Researcher: The target is PhnG, a phosphonate C-P lyase system protein from Desulfobacterales.

Target sequence: MNFQENSAINIDRQKWMALLGGASIKDLETEKKRLDPDIDWNFIIKPEVGLLMVQSDADGSHPAFNLGEMSVTKCVLEVKGHYLGYAMILGSDLVHAELAALFDGLLQHPDYRDDLKENLIDTLAEKQLKKDRSLEKDVTNTTVEFFTLKRGE

Starting minibinder sequence: SREYSEKEIEAARDLARELYEQLKARNGGKPISEQLKAQVRAVVADFQGMDPEFVEELLDDVVDVVLNQ

Folding the sequences together gives this model.
Amino acid sequence: MNFQENSAINIDRQKWMALLGGASIKDLETEKKRLDPDIDWNFIIKPEVGLLMVQSDADGSHPAFNLGEMSVTKCVLEVKGHYLGYAMILGSDLVHAELAALFDGLLQHPDYRDDLKENLIDTLAEKQLKKDRSLEKDVTNTTVEFFTLKRGE
Amino acid sequence: SREYSEKEIEAARDLARELYEQLKARNGGKPISEQLKAQVRAVVADFQGMDPEFVEELLDDVVDVVLNQ
């Protein structure tokens, strides 16, 4: 159960959605400018800030705690009448959620998929890899508890 | 797999209803494809933090209600 069987298609979408959510807005806006301005897409749910209730599933003496609230921005849109793109981005950046949802929809479309993978997703993946290596190096040279303490809020 | 409150379940159904109604309207009243229905379930599962299998079962009757209107 658990892990062995994966779908490359499902895993690919999970990966690009994570990359889009962590991308800088400048990178997303730059790629947006490369797109054909006449692409047919429409909002289903316009970018909207909501609250995410965060609970710990820590078992034992405290099964449900840390009812912290975090802002999330959600967006759903339809690309060319066939693809539903969506995003849920931590924070309150409406433009980030819109762009992430748009690219999620376009990455499913065969006419845009390869171009966007090459020009946006691969670039974001390289940037994320550099961040991960830099953070790993910093953790080796700095206190790991900093990140652990922030998780408990 | 955690248990979901009645509020969480109703919010998920409300979100699904909204998505299906808007997609139906944009499709000129024509049937929504099974692929698009699956995509709606994915949105609901992610937005509500629910197991995809639970959402699939939860939303079967929402599809019936929307189609019967």

Modeller: All structures and binding outcomes here are computed predictions, not measurements.

Researcher: Does R26Y in the binder sacrifice binding strength?

Modeller: Yes, predicted strength drops. In helix 1, R26 rests against target N42 and I44 and hydrogen-bonds to the backbone of F43. The tyrosine design has no reliable pose, perhaps because a rigid ring cannot reproduce arginine's flexible reach. The starting design remains the incumbent, our best so far.

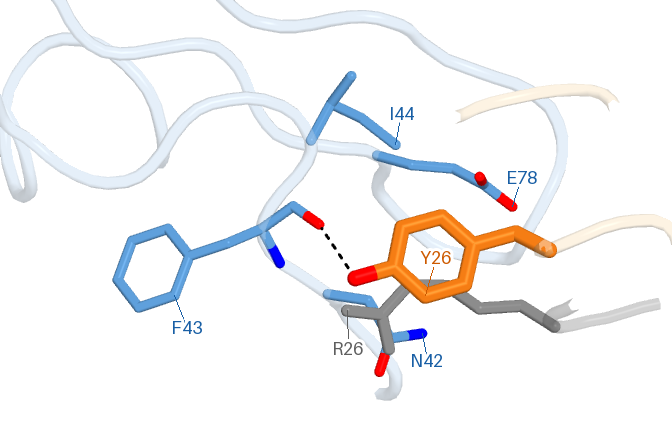
R26Y near target N42, F43, I44 and E78, with the old side chain gray, the new one orange and target residues blue. Only one of the repeated predictions is pictured each time, with dashes for its possible hydrogen bonds; the description keeps to bonds found in a majority of the models.

Researcher: Verdict on L19F?

Modeller: Detrimental, by prediction. L19 in helix 1 nestles against target I44 and I45, and with phenylalanine the binder's placement becomes uncertain. Both side chains are hydrophobic, so the ring's size or shape is the likely trouble.

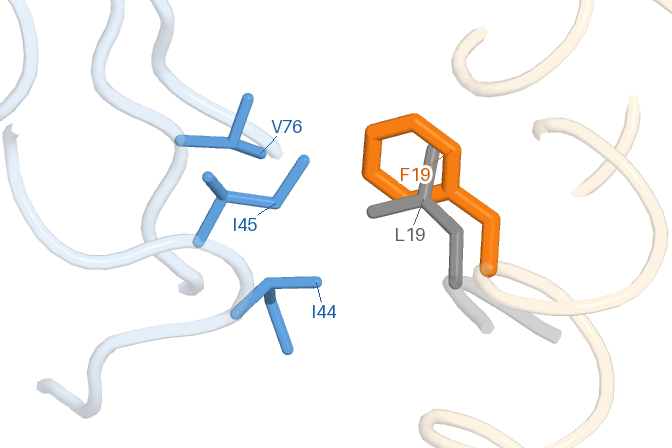
L19F beside target I44, I45 and V76.

Researcher: What is the expected effect of Q39I on binding?

Modeller: It is expected to diminish binding greatly. Q39 in helix 2 lies against target L84 and hydrogen-bonds to its backbone and to target Q108. Isoleucine's side chain cannot form those bonds, which may be why no convincing complex emerges.

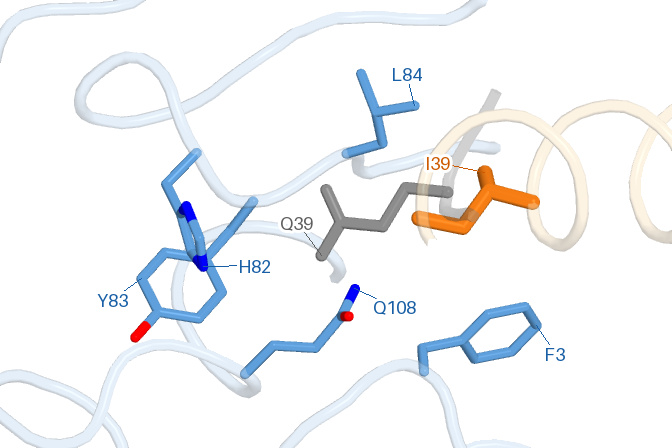
Q39I with target H82, Y83, L84 and Q108.

Researcher: Is the V43A design a stronger binder?

Modeller: No, it is predicted to be weaker. V43 in helix 2 sits against target Y86, while the alanine design has no dependable pose. A lone methyl group probably covers too little of that aromatic surface.

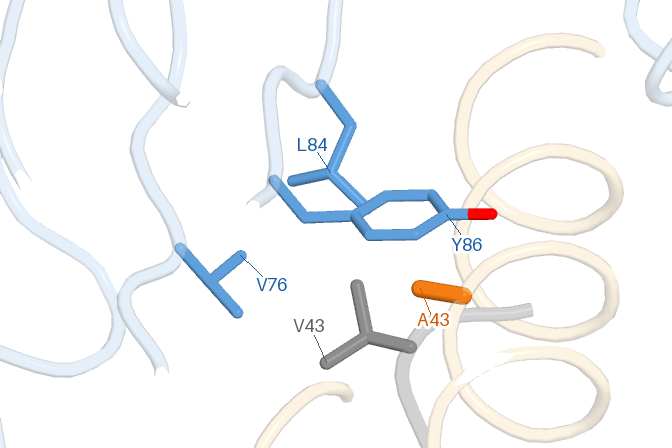
V43A facing target V76, L84 and Y86.

Researcher: Would you expect A42E to help this binder engage the target?

Modeller: Yes, it is predicted to help. A42 in helix 2 only grazes target Y86, whereas glutamate forms a salt bridge with target R13. Its length and negative charge appear to put an underused position to work. This design becomes the incumbent.

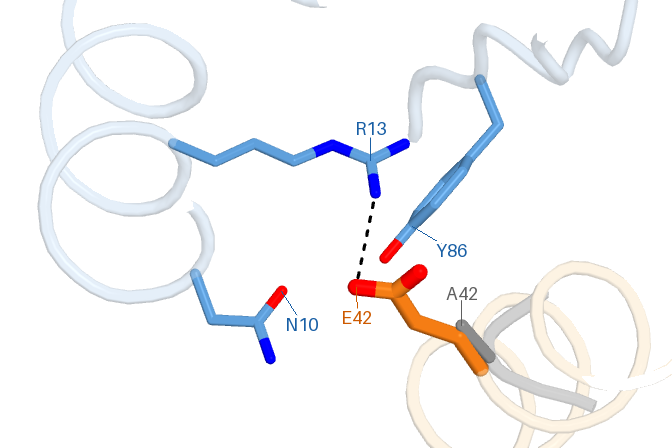
A42E with target N10, R13 and Y86.

Researcher: Is binding enhanced by combining R26K, E42A and D46E?

Modeller: No, predicted binding is sharply diminished, with no trustworthy pose. In the incumbent, R26 hydrogen-bonds to target F43's backbone, E42 pairs with target R13, and D46 in helix 2 touches and hydrogen-bonds to target Y86. Alanine forfeits the salt bridge, while the other swaps keep their charge but alter reach. Their shares of the loss cannot be separated.

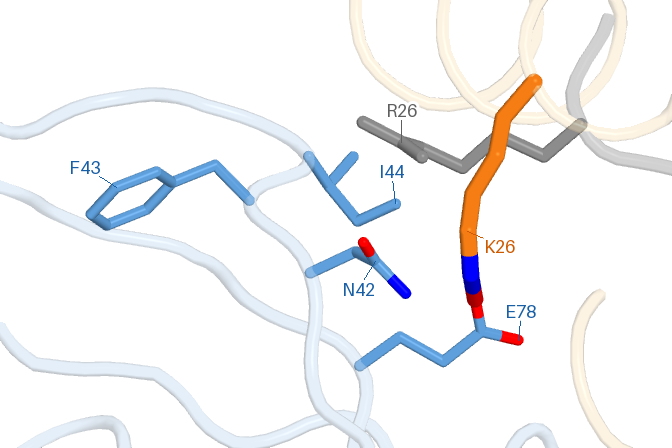
R26K near target N42, F43, I44 and E78.

Researcher: Does Q35L sacrifice binding strength?

Modeller: Yes, modelled strength falls. Q35 in helix 2 hydrogen-bonds to the backbone of target H82, and leucine instead leans on target Y83. Binder Q22 gains a hydrogen bond to target I44's backbone, but the new contacts apparently do not repay the lost one.

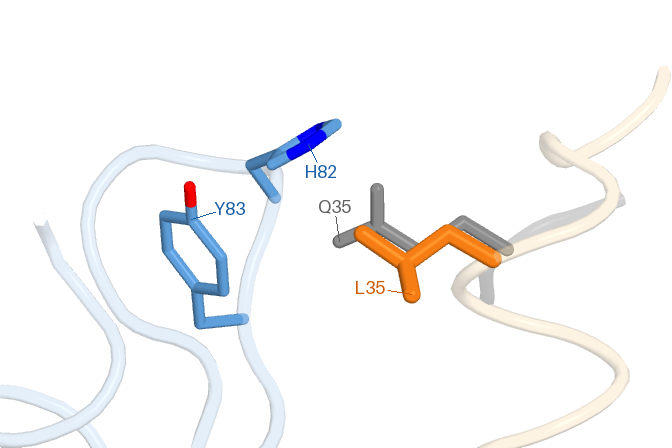
Q35L beside target H82 and Y83.

Researcher: Verdict on Q39V?

Modeller: Strongly detrimental in the prediction, which leaves the binder's position unresolved. Like isoleucine, valine is nonpolar and branches close to the backbone. It cannot replace glutamine's hydrogen bonds to target L84 and Q108, and being smaller evidently offers no rescue.

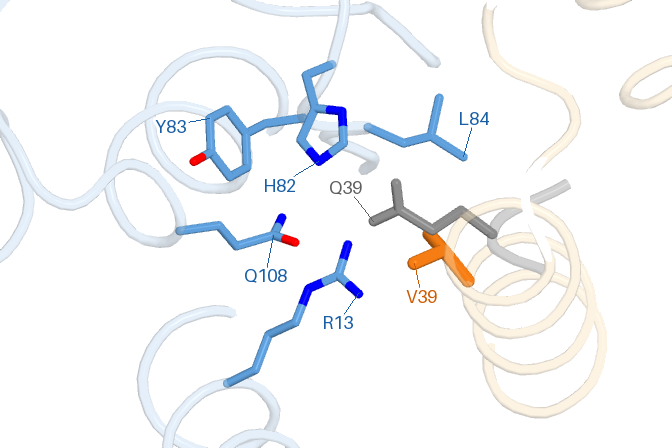
Q39V with target R13, Y83, L84 and Q108.

Researcher: Briefly, what effect should Q48W have?

Modeller: It is expected to diminish binding severely. Q48 in helix 2 has no persistent target contact, yet the tryptophan design cannot be placed with confidence. The bulky ring might disturb the neighbourhood of binder F47, which lies against target K74, V76, Y86 and M88, but no lost Q48 contact explains the result.

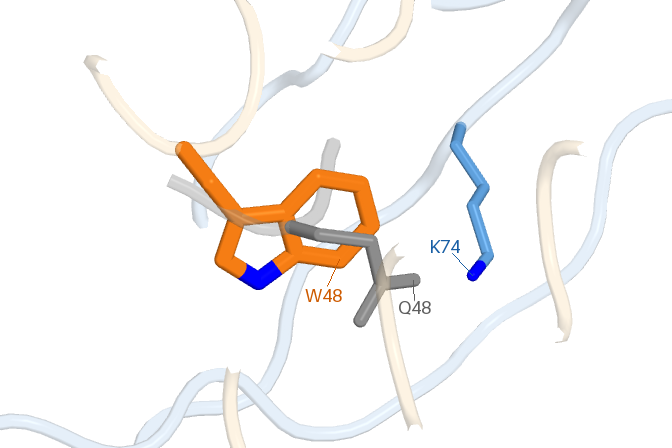
Q48W near target K74.

Researcher: Is the Q39K design a stronger binder?

Modeller: No, it is predicted to be far weaker, without a credible pose. Glutamine's amide can both donate and accept hydrogen bonds, whereas lysine only donates and adds a charge. Taken with isoleucine and valine, this suggests that the site at target L84 and Q108 suits the amide's particular geometry.

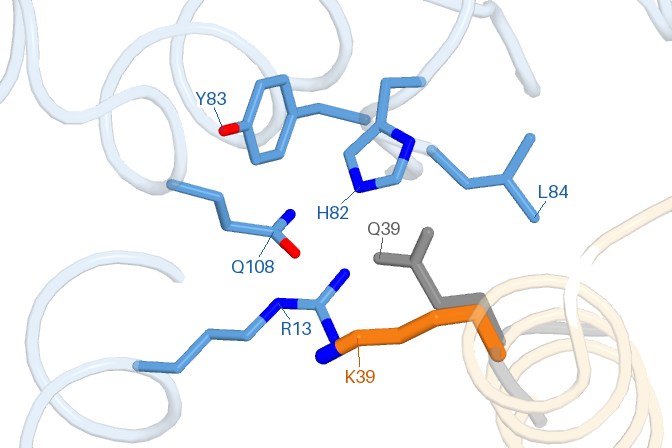
Q39K with target R13, Y83, L84 and Q108.

Researcher: Would you expect S5T to help engagement?

Modeller: Yes, the prediction says it should. Binder position 5 is in a loop, and neither serine nor threonine keeps contact with the target. The swap retains a hydroxyl and adds a methyl, but the contacts do not explain the gain. S5T joins A42E in the incumbent.

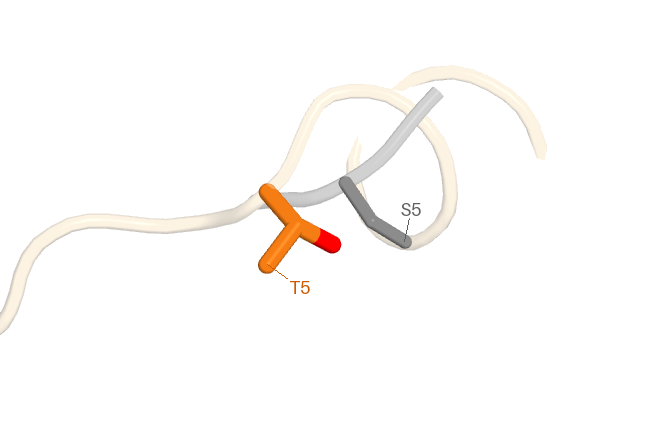
S5T, with no target residue close enough to draw.

Researcher: Is binding enhanced by D51H?

Modeller: No, computed binding is diminished. Neither residue at this loop position steadily touches the target. Elsewhere, binder Q22 gains a hydrogen bond to target I44's backbone and binder R26 meets target E78, while binder Q35 and L36 lose their respective holds on target H82 and L84. Removing the negative charge may shift the interface indirectly.

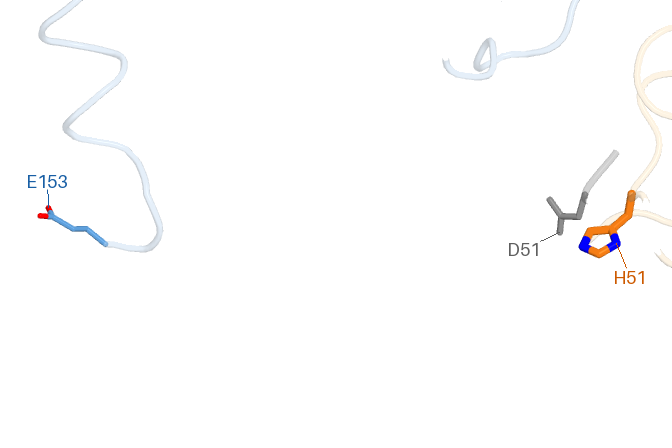
D51H near target E153.

Researcher: Does L15V sacrifice binding strength?

Modeller: Yes, a great deal of predicted strength is lost. L15 in helix 1 merely brushes target I45, yet valine leaves no reliable pose. So light a contact hardly explains the loss. Valine's shorter reach and poorer fit in helices may unsettle the binder itself.

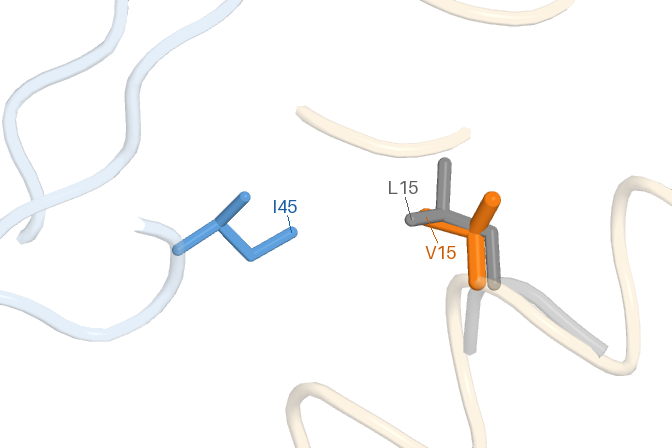
L15V beside target I45.

Researcher: Verdict on R26W, Q35S and D51I together?

Modeller: Highly detrimental, as modelled, and the bound arrangement is uncertain. The incumbent's R26 and Q35 hydrogen-bond to the target backbone at F43 and H82, while its D51 has no lasting partner. Tryptophan may be too bulky and serine too short to keep those bonds, but no single swap can be blamed.

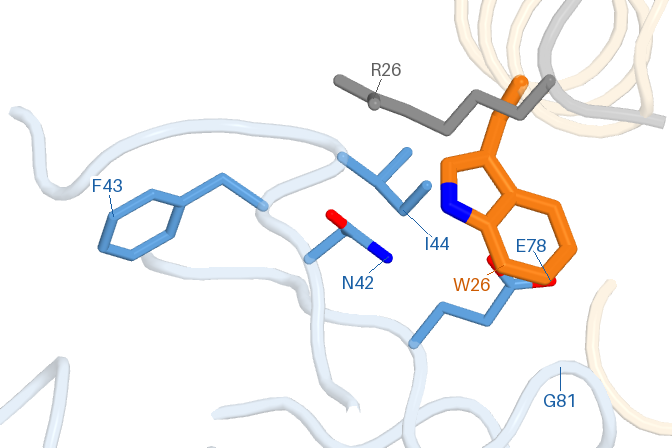
R26W laid onto the earlier design's pose, near target N42, F43, I44 and E78.

Researcher: What is the expected effect of P52K?

Modeller: It is expected to diminish binding. Neither proline nor lysine at this helix 3 position holds on to the target, so contacts offer no explanation. Proline's rigidity may help set the start of the helix.

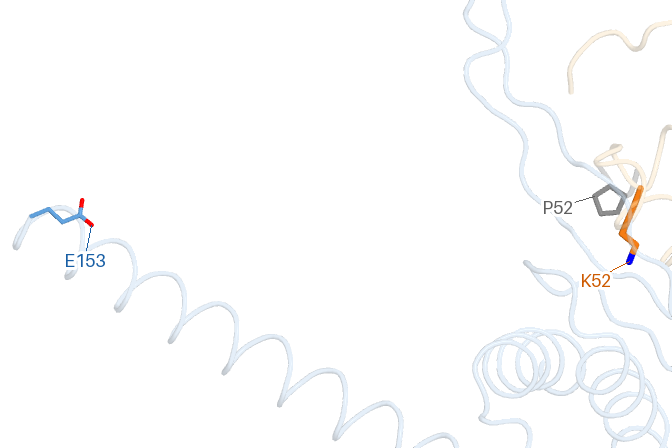
P52K near target E153.

Researcher: Is the V43I design a stronger binder?

Modeller: Yes, it is predicted to be stronger. Valine rests on target Y86, and isoleucine keeps that contact while reaching target V76 and L84. The extra carbon seems to fill out the fit against this hydrophobic strand surface, consistent with the loss on shrinking to alanine. The incumbent takes on V43I.

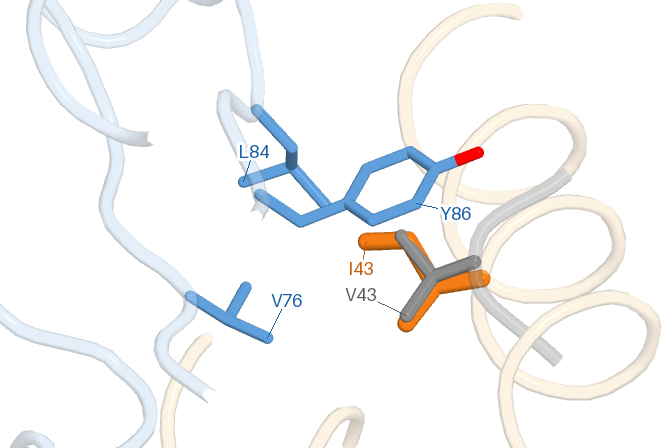
V43I facing target V76, L84 and Y86.

Researcher: Would you expect R17L to help engagement?

Modeller: No, it is predicted to hinder it. Position 17 in helix 1 has no sustained target contact with either side chain, so the interface gives no reason. Arginine may simply suit the binder's own surface better than a hydrophobic residue does.

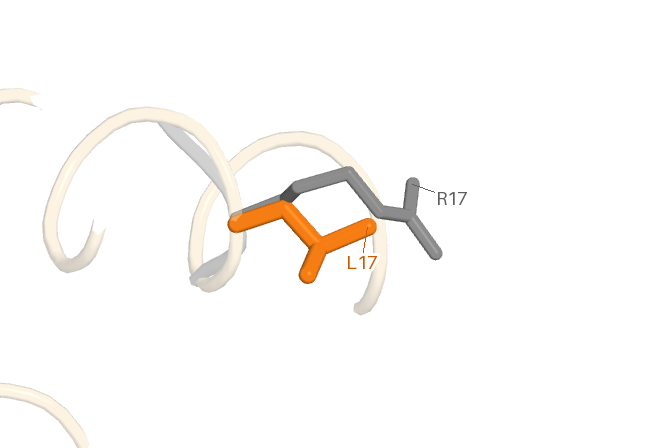
R17L, with no target residue near enough to show.

Researcher: Is binding enhanced by I43A?

Modeller: No, modelled binding is greatly diminished, and no clear pose remains. Alanine is probably too small to span target V76, L84 and Y86 as isoleucine does. The predicted order here, isoleucine above valine above alanine, follows hydrophobic size.

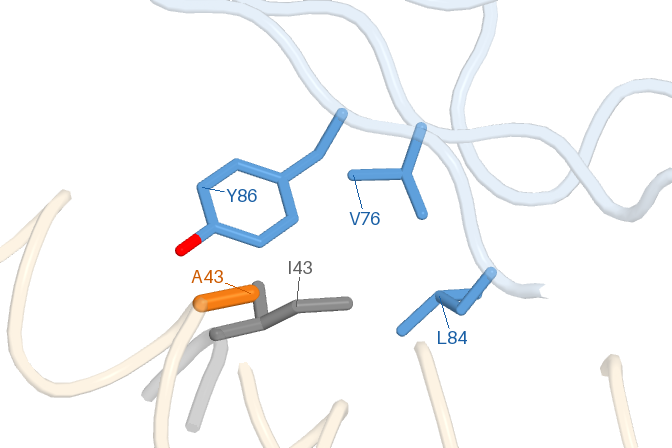
I43A facing target V76, L84 and Y86.

Researcher: Does combining A16G, Q22K and D61P sacrifice binding strength?

Modeller: No, predicted strength improves, and all three swaps enter the incumbent. In helix 1, K22 keeps glutamine's packing against target I44 and adds a hydrogen bond to its backbone. Binder positions 16 in helix 1 and 61 in helix 3 lack steady target contacts before and after. K22 makes the visible difference, but no swap is isolated, and glycine and proline usually destabilize helices, so the cause stays open.

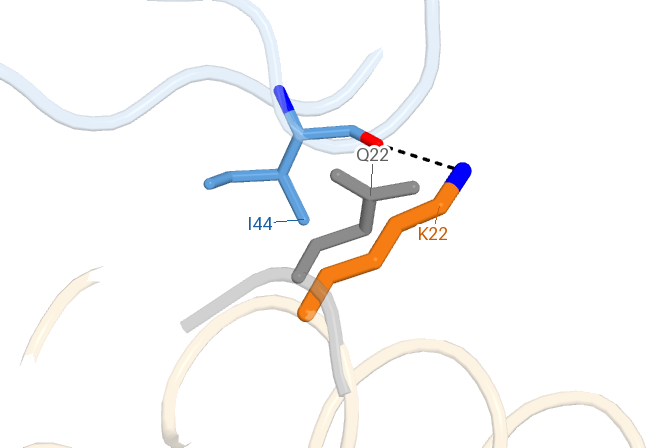
Q22K beside target I44.

Researcher: Which design is best overall?

Modeller: The one carrying S5T, A16G, Q22K, A42E, V43I and D61P. It is predicted to bind far better than the start, with a confidently modelled interface.

Its sequence: SREYTEKEIEAARDLGRELYEKLKARNGGKPISEQLKAQVREIVADFQGMDPEFVEELLDPVVDVVLNQ

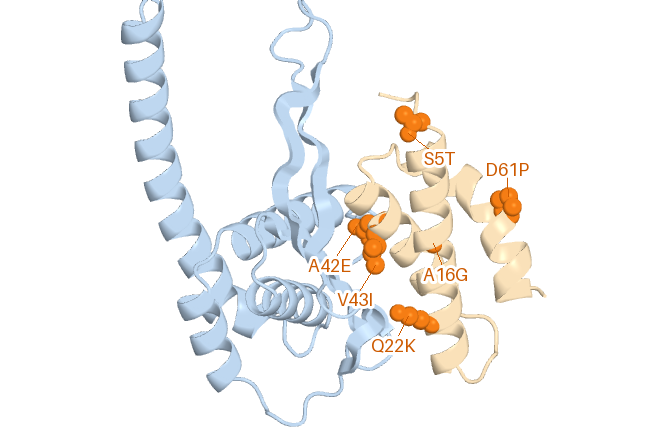
The whole final complex, with the target pale blue, the binder pale orange and side chains that differ from the start as orange spheres.

Researcher: What does this target want from a binder?

Modeller: The predictions favor hydrophobic cover for its strands. From binder helix 2, I43 spans target V76, L84 and Y86, flanked by binder L36 and the aromatic F47. From helix 1, L19 meets target I45, and L23 meets target I44 and L84.

They also favor well-placed polar groups, above all glutamine at binder position 39, bonding to target Q108 and the L84 backbone. Binder Q35 and K22 bond to the target backbone at H82 and I44, and binder D46 bonds to target Y86. Opposite charges pair binder E42 with target R13 and, in the final design, binder R26 with target E78.

On the binder, the predictions argue against isoleucine, valine or lysine at 39, alanine at 43, leucine at 35, and the aromatic swaps tried at 19, 26 and 48. They also favor keeping L15, R17, D51 and P52, so a position with little or no target contact is not necessarily free to change.